Side-chain preferences of a minibinder against a Paenibacillaceae methyltransferase family protein

The target was a methylphosphotriester-DNA--protein-cysteine methyltransferase family protein from Paenibacillaceae, or possibly one domain of it, with this sequence: MLPTMALNEEMWRAIVNNDASYNGRFYYAVRTTGIFCRPSCGSRQPNRSHVELFATAGQALAAGYRPCKRCGPADQRQPDEEWAQQAAGWLDAHYMEPVTLEVLSAALHRSIYHLQRTFKRIIGMTPAEYLTRLRIEQAKQLLTDSSLPVADVGQAVGLPNPAHFSALFQRRTGMPPTEYRRERKEQDHETK

The starting design was a 63-residue helical minibinder: NDEREDERAVRRLRRFVERNFPVSEHRRRFAGAVNVYKILRRKGYSSRDAFEEVISYLRRVAQ

In silico complex, binder last:
């Protein structure tokens, strides 16, 4: 039995009205044409009695339907939002390593120009700023919660040059790493 | 030997992160934990001592 969704009045109205707010929620297939579409498709309104719904494009393909050329319901290009989240996840996993725009471009499969624009639009900051924030935040946690020497903290967060780490940390937090650690020990000593 | 001990430690670190942090933090917590473990190993810590130091750190972060 092929996986299908029940066609209710809400979904039928979405098809009739070409309602793009339902895109990604379901796909409709027309048995007489053998084609499946997004709800927003600009093709002629189908006969309701010939419509079958699927939750995913993959299910419609597996059932033997072809994707509509007008609305491209099987477009396999990754949505920018999904790509941006994967890019942030990649930075989360590699922040301790040398990261250049060339490395990002290769890992994330976008030209340097396009990755910076798309990442900034979706995430709200450039990849370089995201990486810097991530490294500084991790450094704060290591300074507070570990005994690693300050030089090792810098290395642990991908800032192995001690003078550079100290200068960057001070610029972003207002104090050098050694002072930050000392202040946190004083705060831990003061209960409530 | 050392490789086998390190592989075991890394697997234990992964399980600890997965059990104690939200899914959204797993990648950076695990990557950071393994990196600190390796730094300690290069400084001469035994696999056991490096592992225990990283776990102690992660416990403090998790609370």
């Amino acid at each position: 039995m092929l996986p299908t969704m029940a066609l209710n009045e809400e979904m039928w109205r979405a098809i009739v009205n070409n309602d793009a707010s339902y895109n990604g929620r379901f796909y409709y297939a027309v048995r007489t044409t053998g084609i499946f579409c997004r709800p927003s498709c600009g093709s002629r309104q189908p006969n309701r009695s010939h419509v079958e719904l699927f939750a995913t494009a993959g299910q419609a393909l597996a059932a033997g339907y072809r994707p509509c050329k007008r609305c491209g319901p099987a477009d396999q290009r990754q949505p920018d939002e999904e790509w941006a989240q994967q890019a942030a996840g990649w930075l989360d996993a590699h922040y301790m390593e040398p990261v250049t725009l060339e490395v990002l471009s290769a890992a994330l499969h976008r030209s340097i120009y396009h990755l910076q624009r798309t990442f900034k639009r979706i995430i709200g900051m450039t990849p370089a700023e995201y990486l810097t924030r991530l490294r500084i935040e991790q450094a704060k946690q290591l300074l507070t919660d570990s005994s690693l020497p300050v030089a090792d903290v810098g290395q642990a967060v991908g800032l192995p040059n001690p003078a550079h780490f100290s200068a960057l940390f001070q610029r972003r937090t207002g104090m050098p790493p050694t002072e930050y650690r000392r202040e946190r020990k004083e705060q831990d000593h003061e209960t409530k | 030997n050392d490789e086998r001990e390190d592989e075991r430690a890394v697997r234990r670190l992964r399980r600890f992160v997965e059990r104690n942090f939200p899914v959204s933090e797993h990648r950076r917590r695990f990557a950071g934990a393994v990196n600190v473990y390796k730094i300690l190993r290069r400084k001469g810590y035994s696999s056991r001592d490096a592992f225990e130091e990283v776990i102690s750190y992660l416990r403090r972060v998790a609370q």

The site comprised two largely helical stretches of the target, from Gly89 to Met96 and from Leu134 to Ala156. In the starting design, helix 2 of the binder spanned both. Its Arg27, Arg28, Ala31 and Asn35 lay against the first stretch, while Arg29, Val36, Ile39 and Lys43 met the second. Helix 3 placed Tyr57, Arg60 and Val61 around target Asp145.

Each step was compared with the current lead, meaning the best design up to that point. All structures and outcomes were computed, and none was confirmed by experiment.

1. The affinity of the R29L and G32F variant was predicted to sink far below that of the starting design. In helix 2, Arg29 had formed a hydrogen bond with target Gln141, and Gly32 had only grazed target Tyr95 and Met96. The variant could not be placed reliably on the target. Leucine cannot make that side-chain hydrogen bond, and a phenyl ring may not fit where glycine sat, but the two effects could not be separated. Neither mutation was kept.

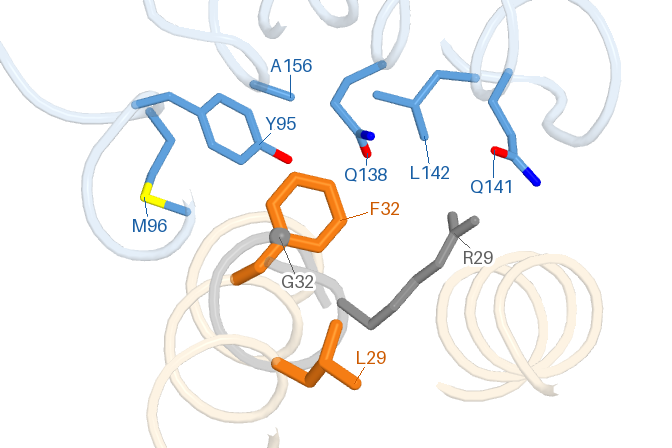
G32F and R29L near target Tyr95, Met96 and Gln141, with old side chains in gray, new ones in orange and target residues in blue. The close-ups each come from a single predicted structure, whose polar contacts are dashed; the text counts only contacts that most of the models share.

2. The variant carrying V10A and L13I was classed by the prediction as affinity-enhancing and became the current lead. Both positions lay in helix 1, and neither touched the target consistently before or after mutation. Elsewhere, binder Ile39 gained a contact with target Asp152. Altered packing within the binder may have adjusted helix 2, but the contacts did not establish this or show which mutation mattered.

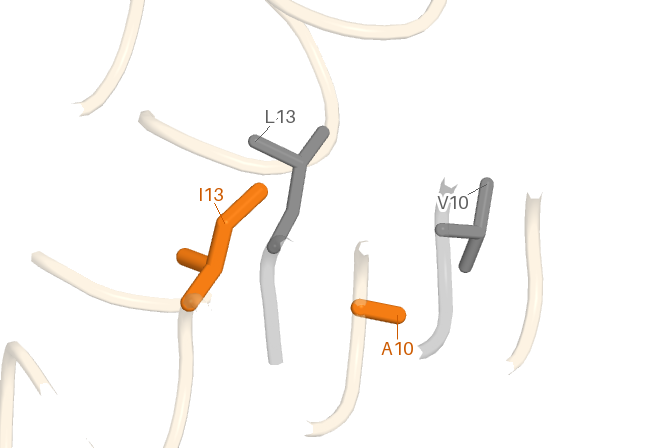
V10A and L13I, with no target residue near enough to be drawn.

3. With R60K in place, the binder was modelled to hold the target about as before, and the current lead was retained. Arg60, in helix 3, had rested against target Asp145 and donated a hydrogen bond to its backbone. Lysine kept the packing and the positive charge but lost the bond, while binder Val23 came into contact with target Asn17. The hydrogen bond therefore appeared to contribute little.

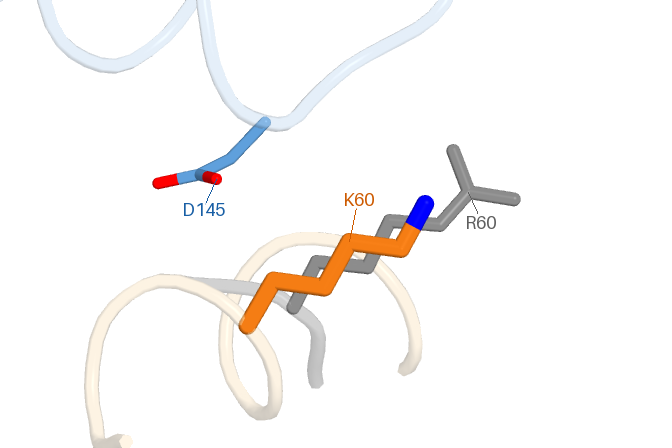
R60K beside target Asp145.

4. I39Y and R60H together were expected to lower affinity sharply and were set aside. Ile39 of helix 2 had nestled against target Asp152, Gln155 and Ala156, and Arg60 against Asp145, but the variant gave no dependable binding arrangement. Because position 60 had tolerated lysine, crowding by the large tyrosine ring seemed the likelier cause, although histidine was not tested alone.

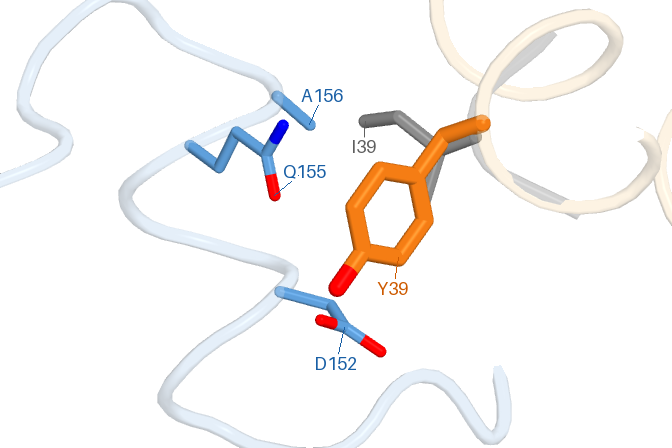
I39Y laid onto the earlier design's pose, with target Asp152, Gln155 and Ala156.

5. Predicted binding after R60N was on par with that of the current lead, which stayed unchanged. Asparagine reproduced both the packing against target Asp145 and the hydrogen bond to its backbone, although binder Ile39 lost contact with target Asp152. Since a short, neutral amide served about as well as arginine or lysine, position 60 seemed to need neither length nor positive charge.

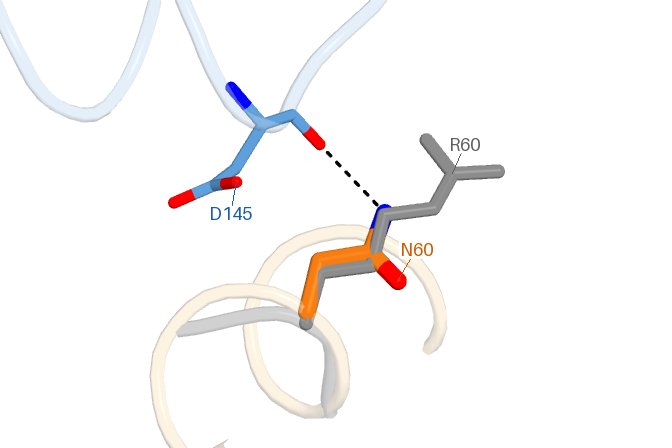
R60N next to target Asp145.

6. The computed affinity of the I39F and Y57G variant fell far below that of the current lead, and the pair was discarded. Tyr57 of helix 3 had lain across target Gln141, Leu142, Asp145 and Ser146, while Ile39 had met Asp152, Gln155 and Ala156. No trustworthy complex emerged for the variant. Phenylalanine added bulk at one site, and glycine removed a whole side chain and may have loosened the helix at the other. Either change could have been responsible.

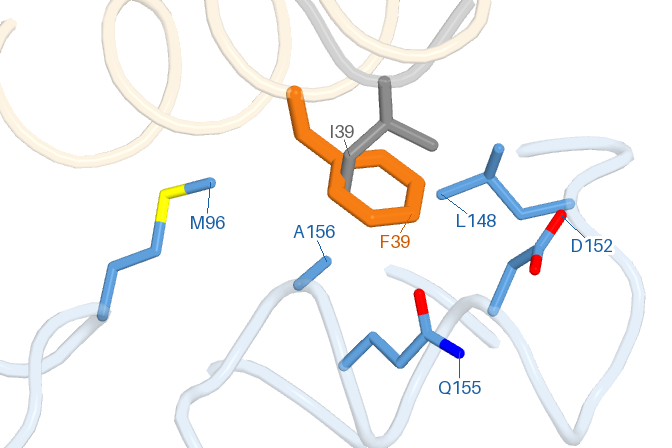
I39F among target Met96, Leu148, Asp152, Gln155 and Ala156.

7. Y57N alone was predicted to be strongly affinity-lowering and was not retained. Asparagine still touched target Asp145 and Ser146 but no longer reached Gln141 or Leu142, and binder Ile39 lost its contact with target Gln155. A new hydrogen bond from binder Glu53 to target Ser147 did not make up the difference. The broad tyrosine ring probably mattered because it covered surface, including nonpolar Leu142, that a small polar group could not.

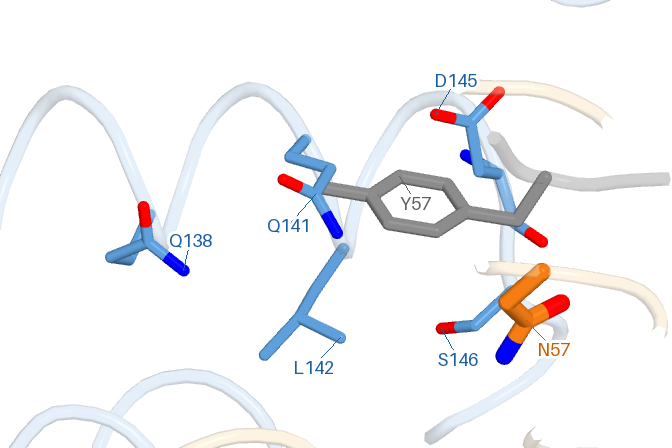
Y57N with target Gln138, Gln141, Leu142, Asp145 and Ser146.

8. Once A31I was introduced, the binder was predicted to bind much more loosely, so alanine was kept. The methyl group of Ala31, in helix 2, had sat against target Ala93, whereas the isoleucine variant could not be positioned with confidence. Contact between two alanines implies a close approach of the helices, which probably left no room for a larger, branched side chain.

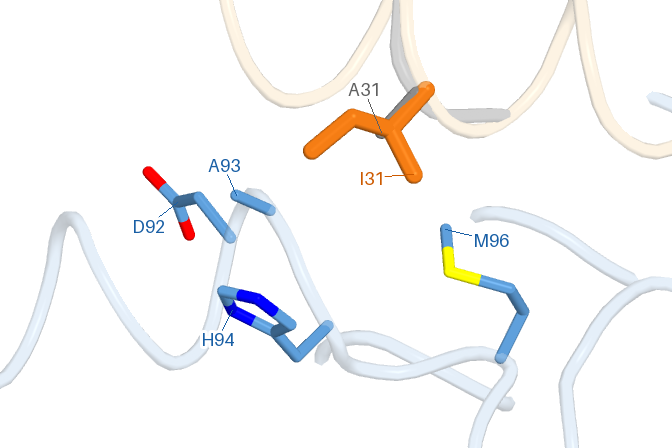
A31I superimposed on the earlier design's pose, with target Asp92, Ala93, His94 and Met96.

9. L40F and Y57S were expected to lower affinity and were not carried forward. At position 40 in helix 2, phenylalanine touched target Leu148 as leucine had. Ser57 kept contact with target Ser146 and formed a hydrogen bond to the Asp145 backbone, but gave up the packing against Gln141, Leu142 and Asp145. Binder Glu53 again bonded to target Ser147, while Ile39 parted from target Asp152 and Gln155. Loss of the tyrosine ring was a plausible cause, though the milder decline than with Y57N could not be assigned to either mutation.

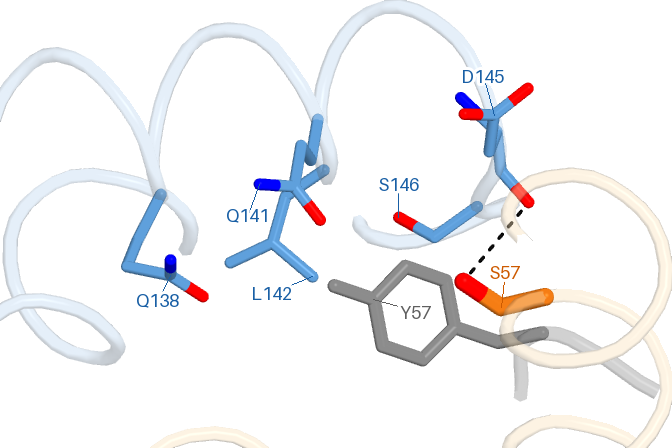
Y57S with target Gln138, Gln141, Leu142, Asp145 and Ser146.

10. Modelled binding after V61Y was worse than that of the current lead, and valine remained. Near the end of helix 3, Val61 had touched target Asp145. Tyrosine leaned on Gln141 instead, and the hydrogen bond between binder Glu53 and target Ser147 appeared once more. The larger ring may have nudged helix 3 out of its preferred position, but the contacts gave no clear explanation.

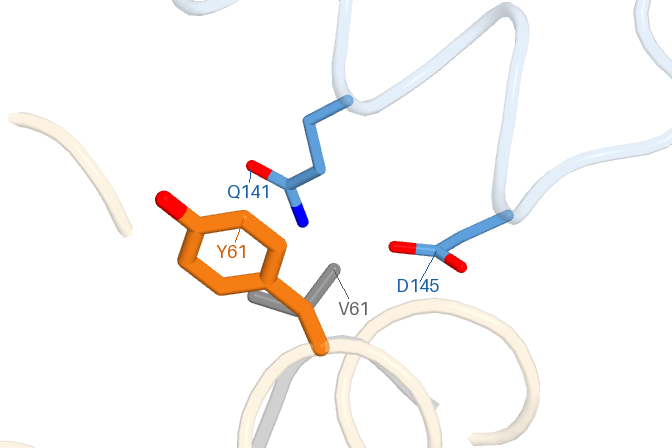
V61Y beside target Gln141 and Asp145.

11. The predicted affinity of the V36S variant dropped far below that of the current lead, and the mutation was rejected. Val36 in helix 2 had made a hydrophobic contact with Leu148, in a target loop, and with serine no reliable placement was found. A small hydroxyl side chain is a poor partner for leucine and is costly to bury, which suggested that this position needed nonpolar packing.

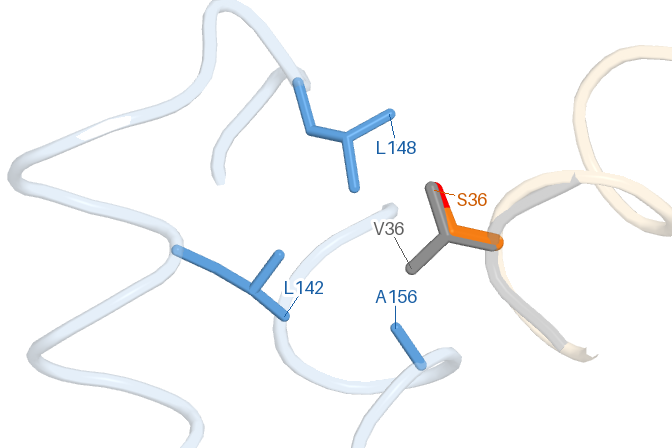
V36S overlaid on the earlier design's pose, with target Leu142, Leu148 and Ala156.

12. Variant N35Q was computed to be affinity-enhancing, and the mutation joined V10A and L13I in the current lead. Asn35 of helix 2 had touched target Met96 and formed a hydrogen bond to the backbone of Ala156. Glutamine kept the Met96 contact, packed against Ala156 and bonded to the Gln155 backbone instead. Binder Arg28 also gained contact with target Leu134. The extra methylene group probably let the side chain fill the space between the two stretches of the site more completely.

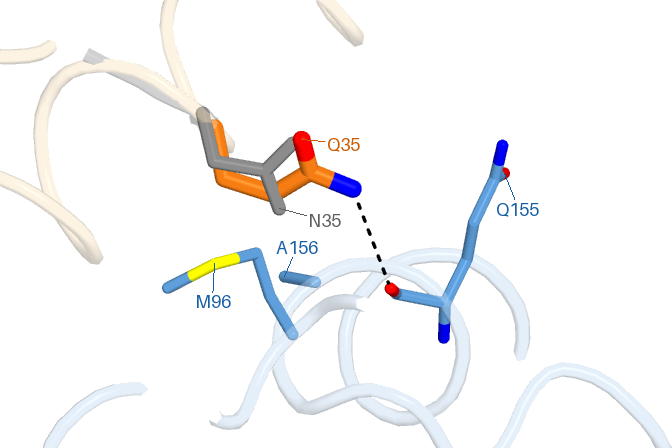
N35Q with target Met96, Gln155 and Ala156.

13. When Y57N was repeated on the new lead, the binder was again modelled to bind much more loosely, and tyrosine stayed. Asparagine now touched only target Ser146, having lost Gln141, Leu142 and Asp145. Binder Val61 picked up a contact with target Gln141, but neither this nor the presence of Gln35 appeared to replace the aromatic ring.

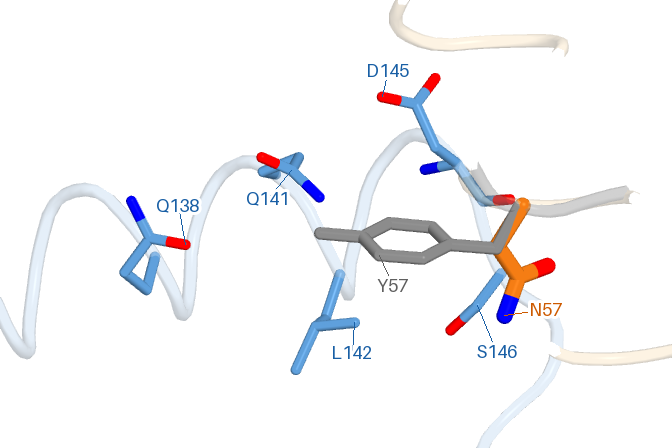
Y57N in the Gln35 design, with target Gln138, Gln141, Leu142, Asp145 and Ser146.

14. I39V was expected to reduce affinity and was left out. Valine touched target Asp152, Gln155 and Ala156 just as isoleucine had, and binder Arg28 gained a contact with target Gln138, so the contacts did not account for the decline. Being one carbon smaller, valine may have filled the same space less snugly.

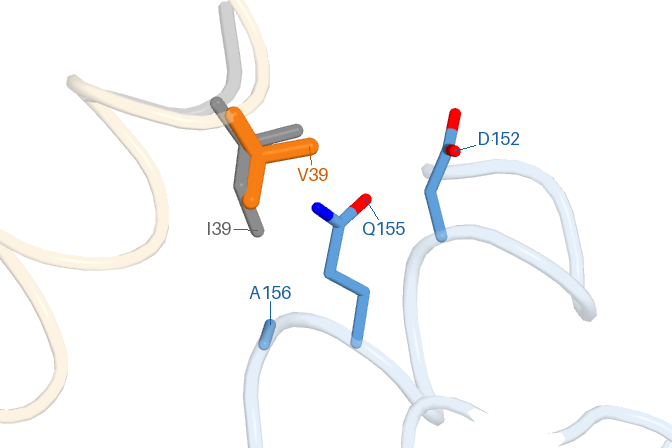
I39V against target Asp152, Gln155 and Ala156.

15. Predicted binding after R27K and I39Q was far worse than that of the current lead, and neither mutation was kept. Lys27, in helix 2, rested on target Gly89 as arginine had. Gln39 formed hydrogen bonds to the backbone of target Asp152 and Ala156 but packed only against Ala156, and binder Lys43 lost its packing against Asp152. These changes pointed to position 39, where polar bonds may have been a poor exchange for hydrophobic fit, although a contribution from R27K could not be excluded.

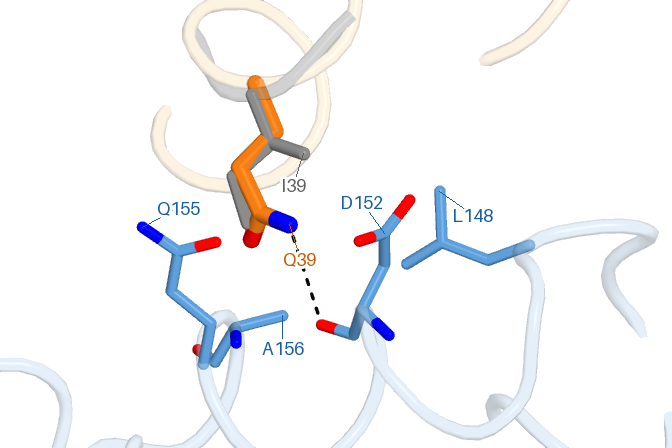
I39Q with target Leu148, Asp152, Gln155 and Ala156.

16. The affinity of the R29Q variant was predicted to rise above that of the current lead, which it replaced. Glutamine preserved the hydrogen bond that arginine had made with target Gln141. That same target residue gained a hydrogen bond with binder Tyr57 and a contact with Val61. Binder Arg27 also reached target Asp92, while Gln35 lost its bond to the target Gln155 backbone. The shorter, neutral side chain may have allowed helix 3 to settle more closely around Gln141.

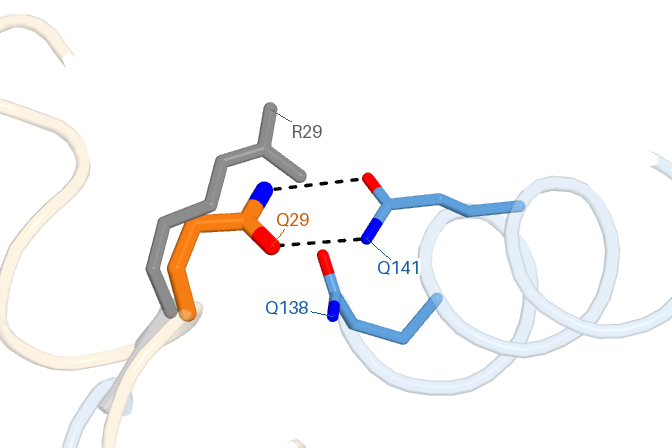
R29Q beside target Gln138 and Gln141.

17. R60K, applied to this lead, was predicted to be affinity-preserving, and arginine was left in place. As in step 3, lysine stayed against target Asp145 without the backbone hydrogen bond. The agreement between two backgrounds supported the view that this bond was dispensable.

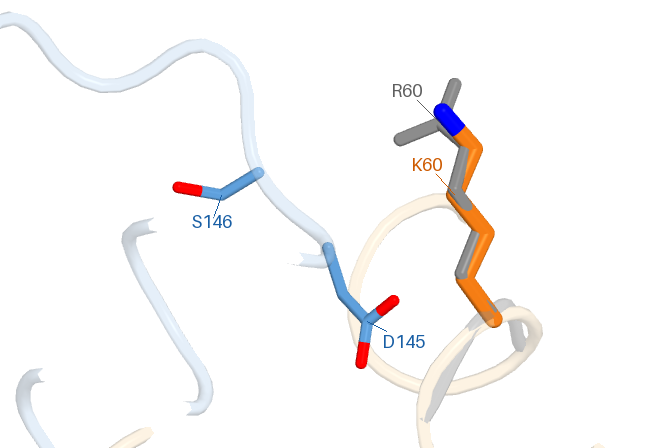
R60K with target Asp145 and Ser146.

18. With Y57W and R60K combined, the binder was expected to hold the target more loosely, and the current lead stood. Tryptophan retained contact with target Leu142, Asp145 and Ser146 but lost both the packing and the hydrogen bond that tyrosine had made with Gln141. Lys60 again touched target Asp145 without bonding to its backbone. Because R60K alone had made little difference on this lead, the decline probably arose from Y57W, implying that an aromatic ring was not sufficient without the shape or hydroxyl group of tyrosine.

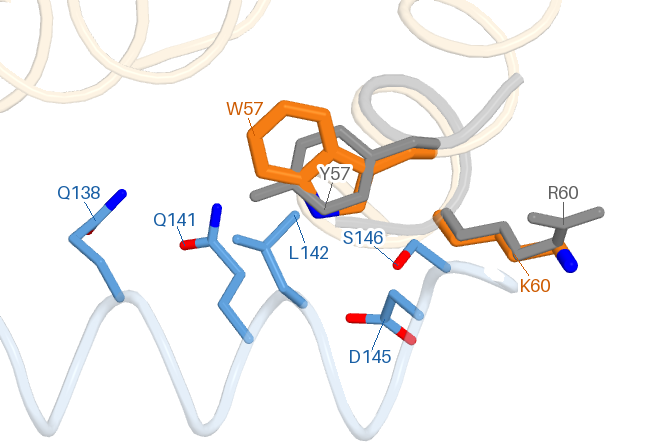
Y57W and R60K with target Gln138, Gln141, Leu142, Asp145 and Ser146.

The best design overall was that of step 16, carrying V10A, L13I, R29Q and N35Q. It was predicted to bind far better than the starting design, and its interface was modelled with confidence. Its sequence was: NDEREDERAARRIRRFVERNFPVSEHRRQFAGAVQVYKILRRKGYSSRDAFEEVISYLRRVAQ

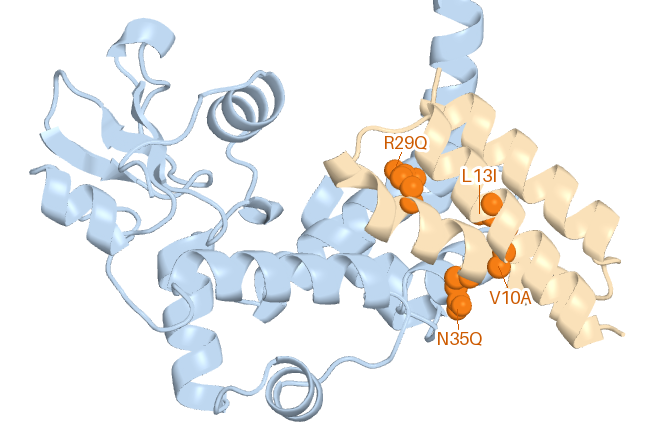
The whole final complex, with the target in pale blue, the binder in pale orange and the side chains that differ from the start as orange spheres.

Taken together, the predictions favored closely sized nonpolar side chains along binder helix 2: Ala31 against target Ala93 and Met96, Val36 against Leu148, and Ile39 against Asp152, Gln155 and Ala156. On helix 3 they favored Tyr57, which covered target Gln141, Leu142, Asp145 and Ser146 and formed a hydrogen bond with Gln141. Glutamine was preferred over arginine at binder position 29, facing target Gln141, and over asparagine at position 35, between target Met96 and Ala156. Binder Ala10 and Ile13 were favored as a pair despite making no steady target contact. Position 60 accepted arginine, lysine or asparagine. Binder Arg28, lying against target Asp92 and Leu134, and Lys43, in a salt bridge with target Asp152, were never varied, so their importance remained untested.

The predictions argued against added bulk at binder positions 31 and 61, a small polar residue at 36, a shorter side chain at 39 and every replacement tried for Tyr57. Aromatic residues or glutamine at 39, and phenylalanine at 32, also appeared unfavorable, although each was seen only alongside a second mutation. On this surface, new hydrogen bonds did not rescue predicted affinity when packing at position 39 or 57 was lost.